# Substitutions in a minibinder against YtkD

The target was the nucleoside triphosphatase YtkD from Bacillaceae.

Target sequence: MEKFLDYNGYQVELSLGAADFQIIPKHVLVIAIYKGGWLLTRHKIRGLEFPGGKVEEGETLEEAAKRELYEETGGKASQLIRIGTYKVNQQKPFAKAIFFAEVNFLQDKGDYLETDGPQIWSGDLKSVKEDDRFSFVMKDDVVTQSLKYLCEQGFIQK

Starting binder sequence: HLSPDVRERLRYAAEALAELTLRAATATPPEFDDVEDEVYDLFGRFAPAIIARLRQINEEQRRQQ

Modelled complex:
Amino acid sequence: MEKFLDYNGYQVELSLGAADFQIIPKHVLVIAIYKGGWLLTRHKIRGLEFPGGKVEEGETLEEAAKRELYEETGGKASQLIRIGTYKVNQQKPFAKAIFFAEVNFLQDKGDYLETDGPQIWSGDLKSVKEDDRFSFVMKDDVVTQSLKYLCEQGFIQK
Amino acid sequence: HLSPDVRERLRYAAEALAELTLRAATATPPEFDDVEDEVYDLFGRFAPAIIARLRQINEEQRRQQ
């Protein structure tokens, strides 16, 4: 269990591996790779970020992760693993389930809804805090700690 | 100086905020919860100030109905 402030100044409680929070996640975040690069989406307002969004009524967390990945990038995962959960302690607290996805296929789509579609990023994600192309979602310790965990578990290389 | 990408995203943000304000003005409580969720989703650390203002607008409009 890690506690820190996110980019927006809210307290975050992050658990990687298995964790039980009192709040049920209503959102998903999908850390995705495709052909050795980070698979991001270009959100029309927020900028470059990992896919994610709100869980729809009747969906499991895994179903939401697959749907958001596909909607925002056209990506279809060969492997999708739940790696953790984080809770943001703001006036209306919420939690996100964190997934890792190995993507083996990108379907070219005519519409990516709230995004302009996939962006494969081959660069460093450690230095994006000063890069205004990137969403605030990419700029706090949730992503940093999740990437560290994935590296420690052998899913990605440093 | 703003890049073309950042300028375009700011334009989308302004349009989204205008639409959210119109929705908030006449929102029922469940509809306002949806507006709050979307504001947090889009605007990050600015969301509390935006929501506070939208709640004021909603309360004023509902008193006048």

All structures and effects on binding described here were computed by a structure prediction model, not measured in a laboratory.

## Variant 1: L42->F/R45->M

With the starting design as the baseline, L42->F/R45->M sharply lowered predicted affinity. Binder L42, in helix 2, had rested against target I45, while the binder's loop residue R45 had touched target N8 and hydrogen-bonded to it through its backbone. The variant could not be placed reliably, so crowding by the larger phenylalanine remained only a possibility.

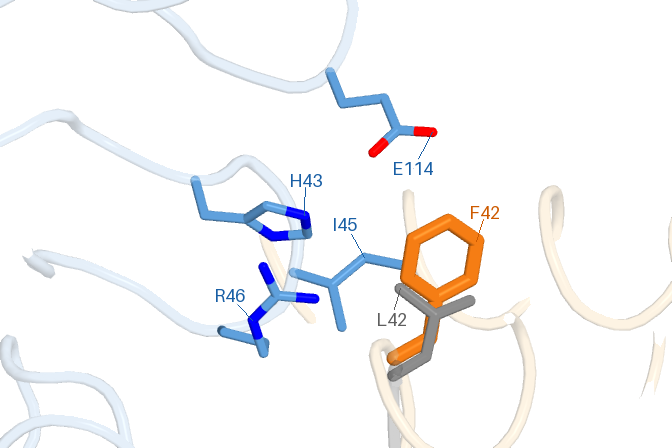
L42->F near target H43, I45, R46 and E114, with the old side chain gray, the new one orange and target residues blue. In every panel, a dashed line is a polar contact in that particular model; only those that persist from model to model count as bonds in the text.

## Variant 2: V6->H/Y12->M

Versus the starting design, V6->H/Y12->M was predicted to be a much weaker binder. In binder helix 1, V6 had grazed target D132, and the Y12 ring had lain against target K44 and I45. No dependable complex emerged to show which substitution did the damage.

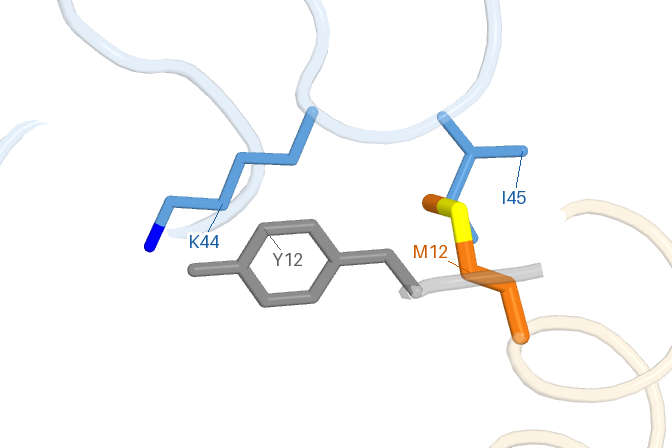
Y12->M, overlaid on the earlier design's pose, beside target K44 and I45.

## Variant 3: Y12->W/L42->T

With Y12->W/L42->T, the modelled binder appeared to bind less tightly than the starting design. Binder W12 kept the tyrosine's contact with target K44 but lost I45, which the smaller, more polar binder T42 still reached. The salt bridge from binder D41 to target R46 also disappeared. Poorer nonpolar cover of target I45 and the missing bridge may both have contributed.

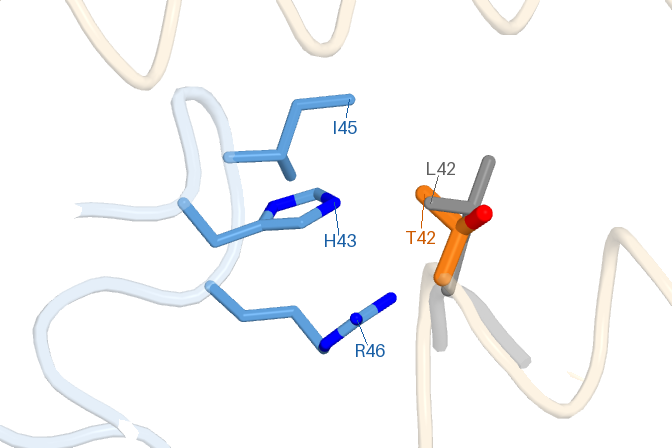
L42->T beside target H43, I45 and R46.

## Variant 4: R9->K/F43->V

Relative to the starting design, R9->K/F43->V greatly reduced computed affinity. Binder R9, in helix 1, had stretched along target K44 through G47 and hydrogen-bonded to the backbone of target R46 and D132. Binder F43 had made no lasting contact. The new placement was uncertain, but lysine keeps the charge while lacking arginine's broad array of hydrogen-bond donors, which suggested that charge alone might be insufficient.

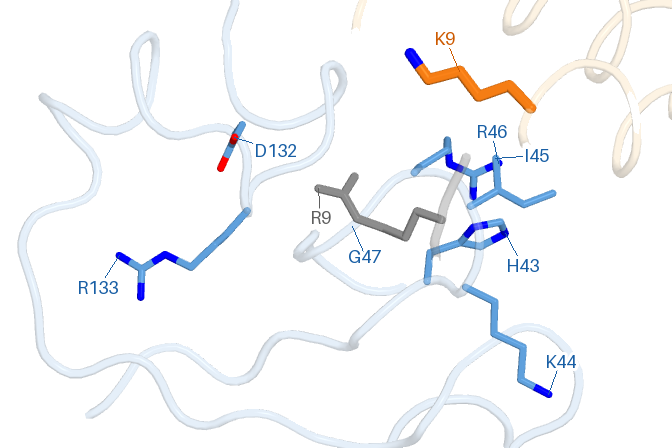
R9->K, overlaid on the earlier design's pose, among target H43 through G47, D132 and R133.

## Variant 5: V6->Y/L42->V

Versus the starting design, V6->Y/L42->V was expected to be the weaker binder. It put a bulky ring where binder V6 had skimmed target D132 and shortened the binder side chain lying on target I45. Either could have spoiled the fit, but the modelled complex was too uncertain to say.

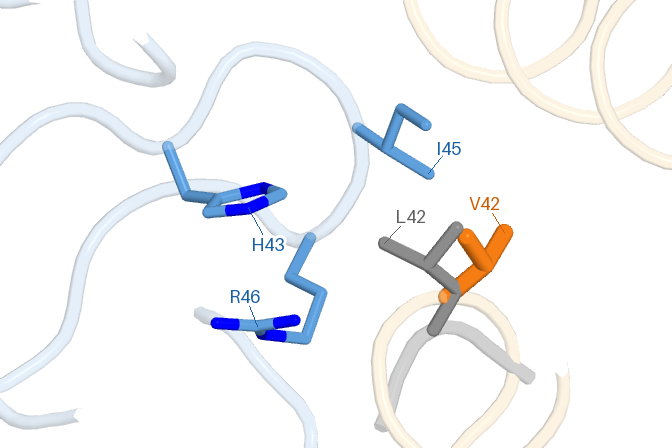
L42->V beside target H43, I45 and R46.

## Variant 6: P30->A/D41->S

With P30->A/D41->S, the binder was predicted to bind more tightly than the starting design, and this became the best design so far. Both positions lay in binder helix 2, and position 30 had no persistent target contact before or after. Binder S41 kept the aspartate's backbone hydrogen bond to target R46 and replaced its salt bridge with a side-chain hydrogen bond. A compact hydroxyl may have suited this close approach, although alanine could also have helped by steadying the helix.

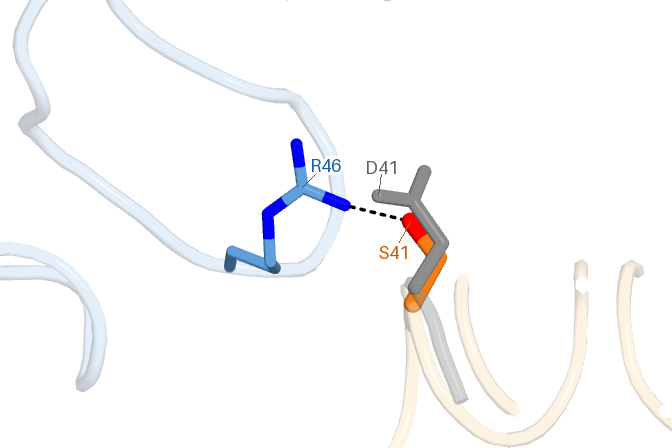
D41->S beside target R46.

## Variant 7: R9->K/E36->I

With the best design so far as the baseline, R9->K/E36->I lowered predicted affinity severely. Binder R9 had hydrogen-bonded to the backbone of target I45, R46 and D132, whereas binder E36 had only brushed target K92. No reliable arrangement was found, but a repeated loss with lysine, alongside a different substitution, pointed toward the arginine.

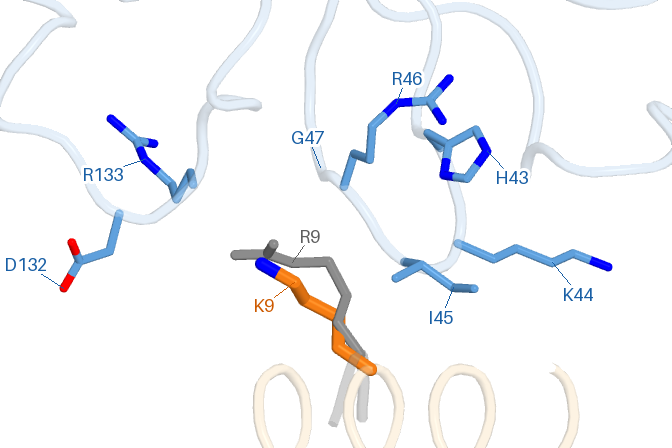
R9->K among target H43 through G47, D132 and R133.

## Variant 8: E36->Q/Y40->Q

Versus the best design so far, E36->Q/Y40->Q was modelled as a far weaker binder. In helix 2, binder Y40 had leaned on target Q90 and hydrogen-bonded to Q91, with binder E36 at the edge of target K92. Losing the ring or the negative charge may have mattered, though the glutamines' contacts could not be established.

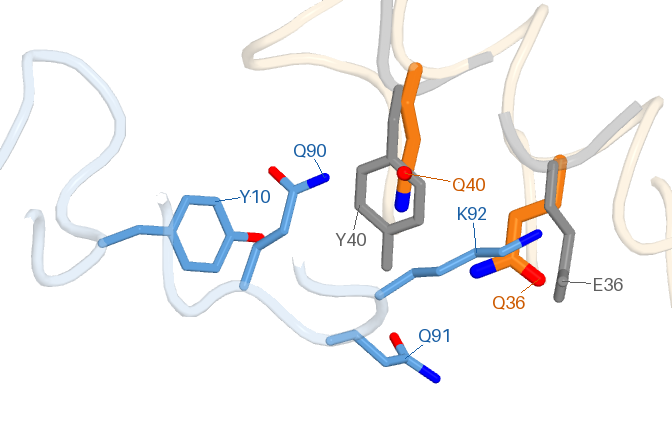
Y40->Q and E36->Q, overlaid on the earlier design's pose, near target Y10, Q90, Q91 and K92.

## Variant 9: S41->W/R45->S

With S41->W/R45->S, the modelled binder appeared to bind much less tightly than the best design so far. Binder W41 gave up serine's hydrogen bonds to target R46 and lay against target F94, K96, F136 and V137. Binder S45 hardly reached target N8, the arginine's former partner. Binder D34, D37 and Y40 gained contacts with target K54, H27 and D6, respectively. This suggested that helix 2 had shifted, perhaps to accommodate tryptophan, and that the new contacts did not repay those lost.

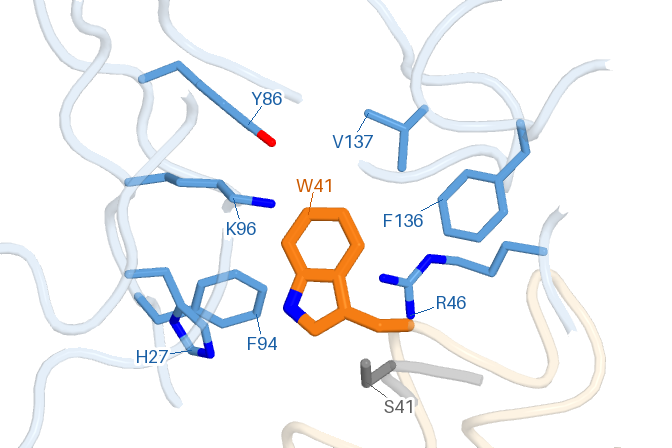
S41->W with target residues including R46, F94, K96, F136 and V137.

## Variant 10: R9->L/Y40->N

Relative to the best design so far, R9->L/Y40->N cut computed affinity steeply. Leucine could not supply the hydrogen bonds from binder R9 to the target backbone, and asparagine lacked the ring that binder Y40 had set against target Q90. Without a trustworthy complex, neither loss could be singled out.

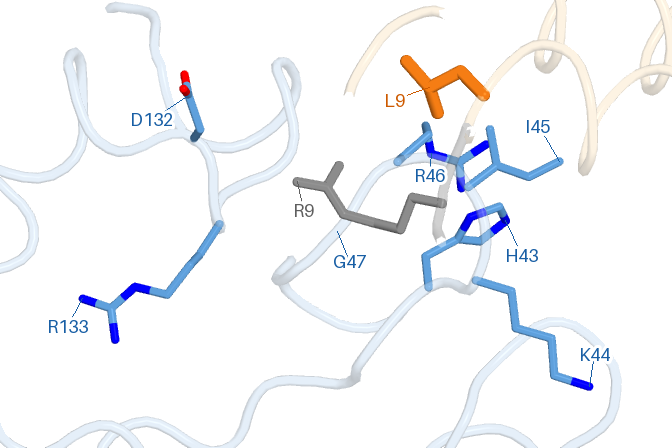
R9->L, overlaid on the earlier design's pose, among target H43 through G47, D132 and R133.

## Variant 11: Y12->F/E36->M

Versus the best design so far, Y12->F/E36->M was predicted to be about equally good, and it was not carried forward. Binder F12 met target K44 and I45 as tyrosine had, while binder M36 lost the glutamate's faint contact with target K92. Both the tyrosine hydroxyl and that acidic side chain therefore seemed dispensable.

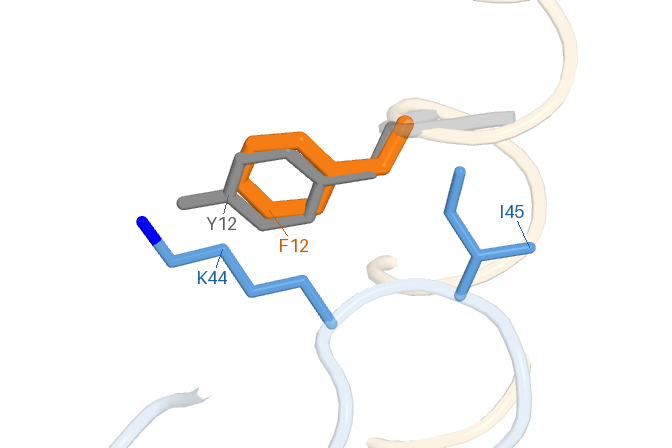
Y12->F beside target K44 and I45.

## Variant 12: Y12->I/R45->P

With Y12->I/R45->P, the binder was computed to bind more tightly than the best design so far, and both substitutions were kept. Binder I12 released target K44 but stayed on I45, so an aromatic ring was apparently unnecessary. In the loop, binder P45 exchanged arginine's contacts with target N8 for packing against target Y7 and F136. Proline's rigid, nonpolar ring suits aromatic neighbours, a plausible source of the gain, although its effect was not isolated.

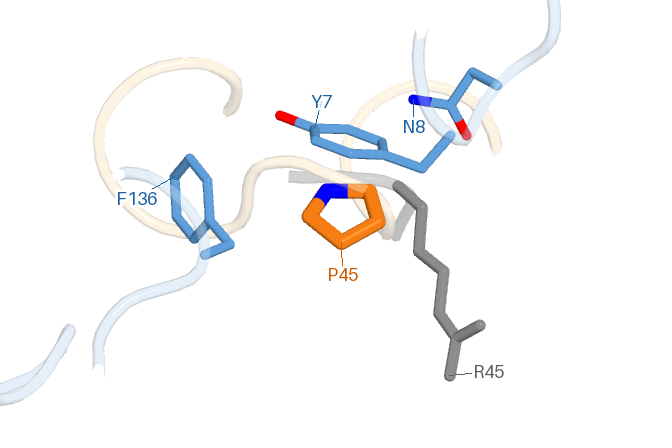
R45->P near target Y7, N8 and F136.

## Variant 13: E8->R/Y40->R

With the best design so far as the baseline, E8->R/Y40->R raised predicted affinity, and the pair was carried forward. In helix 1, binder E8 had lacked a stable partner, whereas R8 formed a salt bridge with target D116. Binder R40 only skimmed target Q90 and F136, where tyrosine had sat against Q90. Reversing the charge near target D116 seemed the likelier explanation, but neither substitution was tried alone.

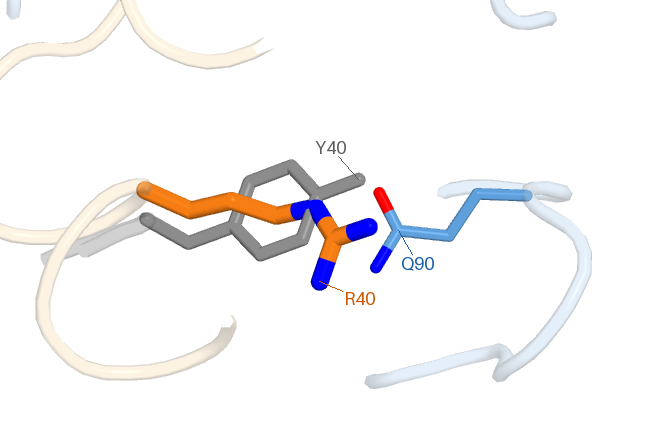
Y40->R beside target Q90.

## Variant 14: R9->L/S41->W

Versus the best design so far, R9->L/S41->W was expected to be a much weaker binder. It removed the binder arginine that bonded to the backbone of target I45, R46 and D132, along with the serine hydroxyl that engaged target R46. No credible placement resulted, and each substitution had already featured in a large predicted loss.

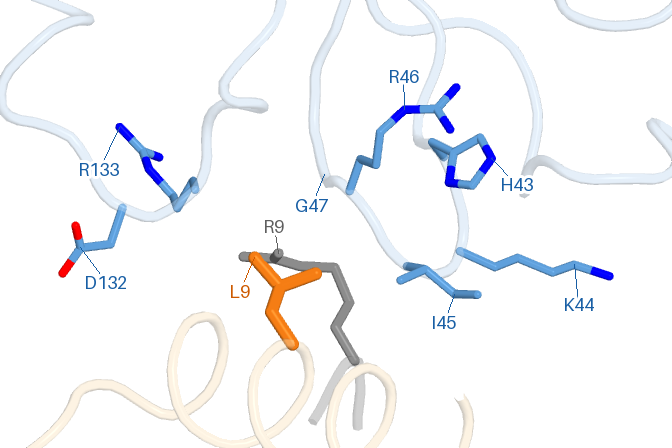
R9->L among target H43 through G47, D132 and R133.

## Variant 15: R9->N/P45->R

With R9->N/P45->R, the modelled binder appeared to bind far less tightly than the best design so far. Binder N9 touched only target K44 and made none of arginine's hydrogen bonds, probably because it was too short. Binder R45 kept proline's contact with target Y7 but not F136, and binder P48 came away from target N8.

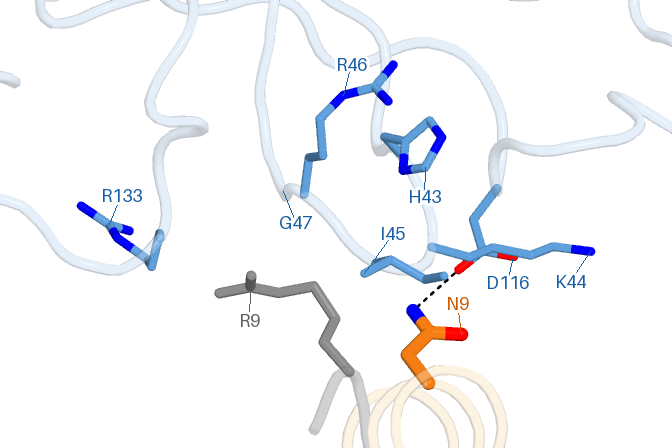
R9->N among target H43 through G47, D116 and R133.

## Variant 16: F43->Y/P45->M

Relative to the best design so far, F43->Y/P45->M left predicted affinity near baseline and was not adopted. Binder Y43 grazed target F136, as phenylalanine had. Binder M45 traded proline's packing for a hydrogen bond between its backbone and that of target Y7. Target N8 lost binder P48 but gained packing and a backbone hydrogen bond from binder R40, while binder D33 formed a salt bridge with target K92. These gains and losses may have cancelled.

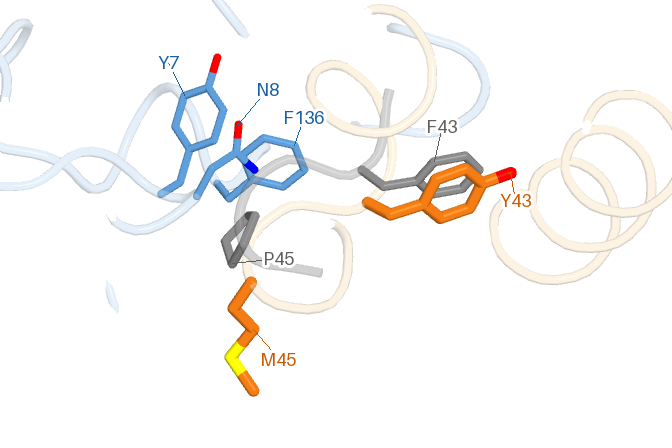
P45->M and F43->Y near target Y7, N8 and F136.

## Variant 17: A13->E/D33->Y

Versus the best design so far, A13->E/D33->Y was predicted to be a far weaker binder. Binder E13 pressed a charged side chain against nonpolar target I45, which alanine had scarcely reached. Binder position 33 moved its marginal contact from target K92 to Q91. Binder R9 also lost its hydrogen bond to the target R46 backbone, and binder D37 its salt bridge with target K92, so disturbed neighbours plausibly explained part of the loss.

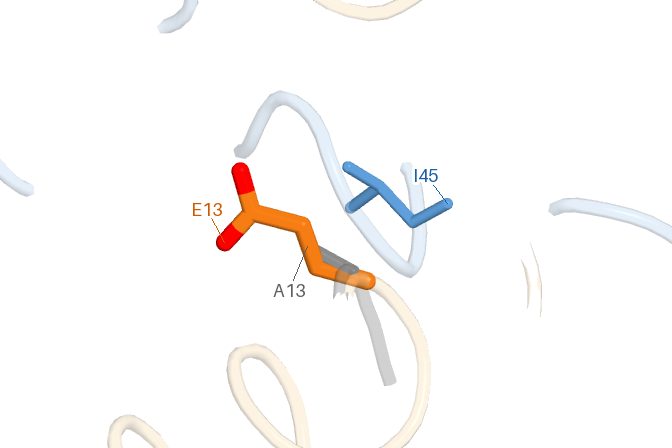
A13->E beside target I45.

## The best design and what YtkD favored

Variant 13 was the best overall, carrying E8->R/Y12->I/P30->A/Y40->R/D41->S/R45->P. It was predicted to bind far better than the starting design, with a confidently modelled interface.

Final binder sequence: HLSPDVRRRLRIAAEALAELTLRAATATPAEFDDVEDEVRSLFGPFAPAIIARLRQINEEQRRQQ

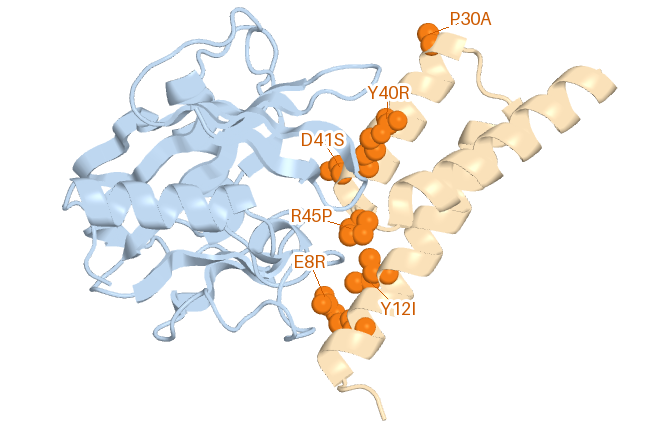
The whole final complex, with the target pale blue, the binder pale orange and side chains that differ from the start as orange spheres.

The predictions most consistently favored arginine at binder position 9, with the reach and donors to bond to the backbone of target I45, R46 and D132. Nearby, they favored nonpolar side chains at binder positions 12 and 42 to cover target I45, and a small polar serine at position 41 facing target R46. Complementary charges paired binder R8 with target D116 and binder D37 with target K92. Binder P45 lay against target Y7 and F136, though methionine was tolerated there alongside F43->Y, and binder P48 in helix 3 met target N8.

The predictions disfavored variants that replaced binder R9 or L42, put tryptophan at position 41, set a ring at position 6, shortened position 40 to an amide, or combined A13->E with D33->Y. Because substitutions always came in pairs, each preference at a single position remained an inference.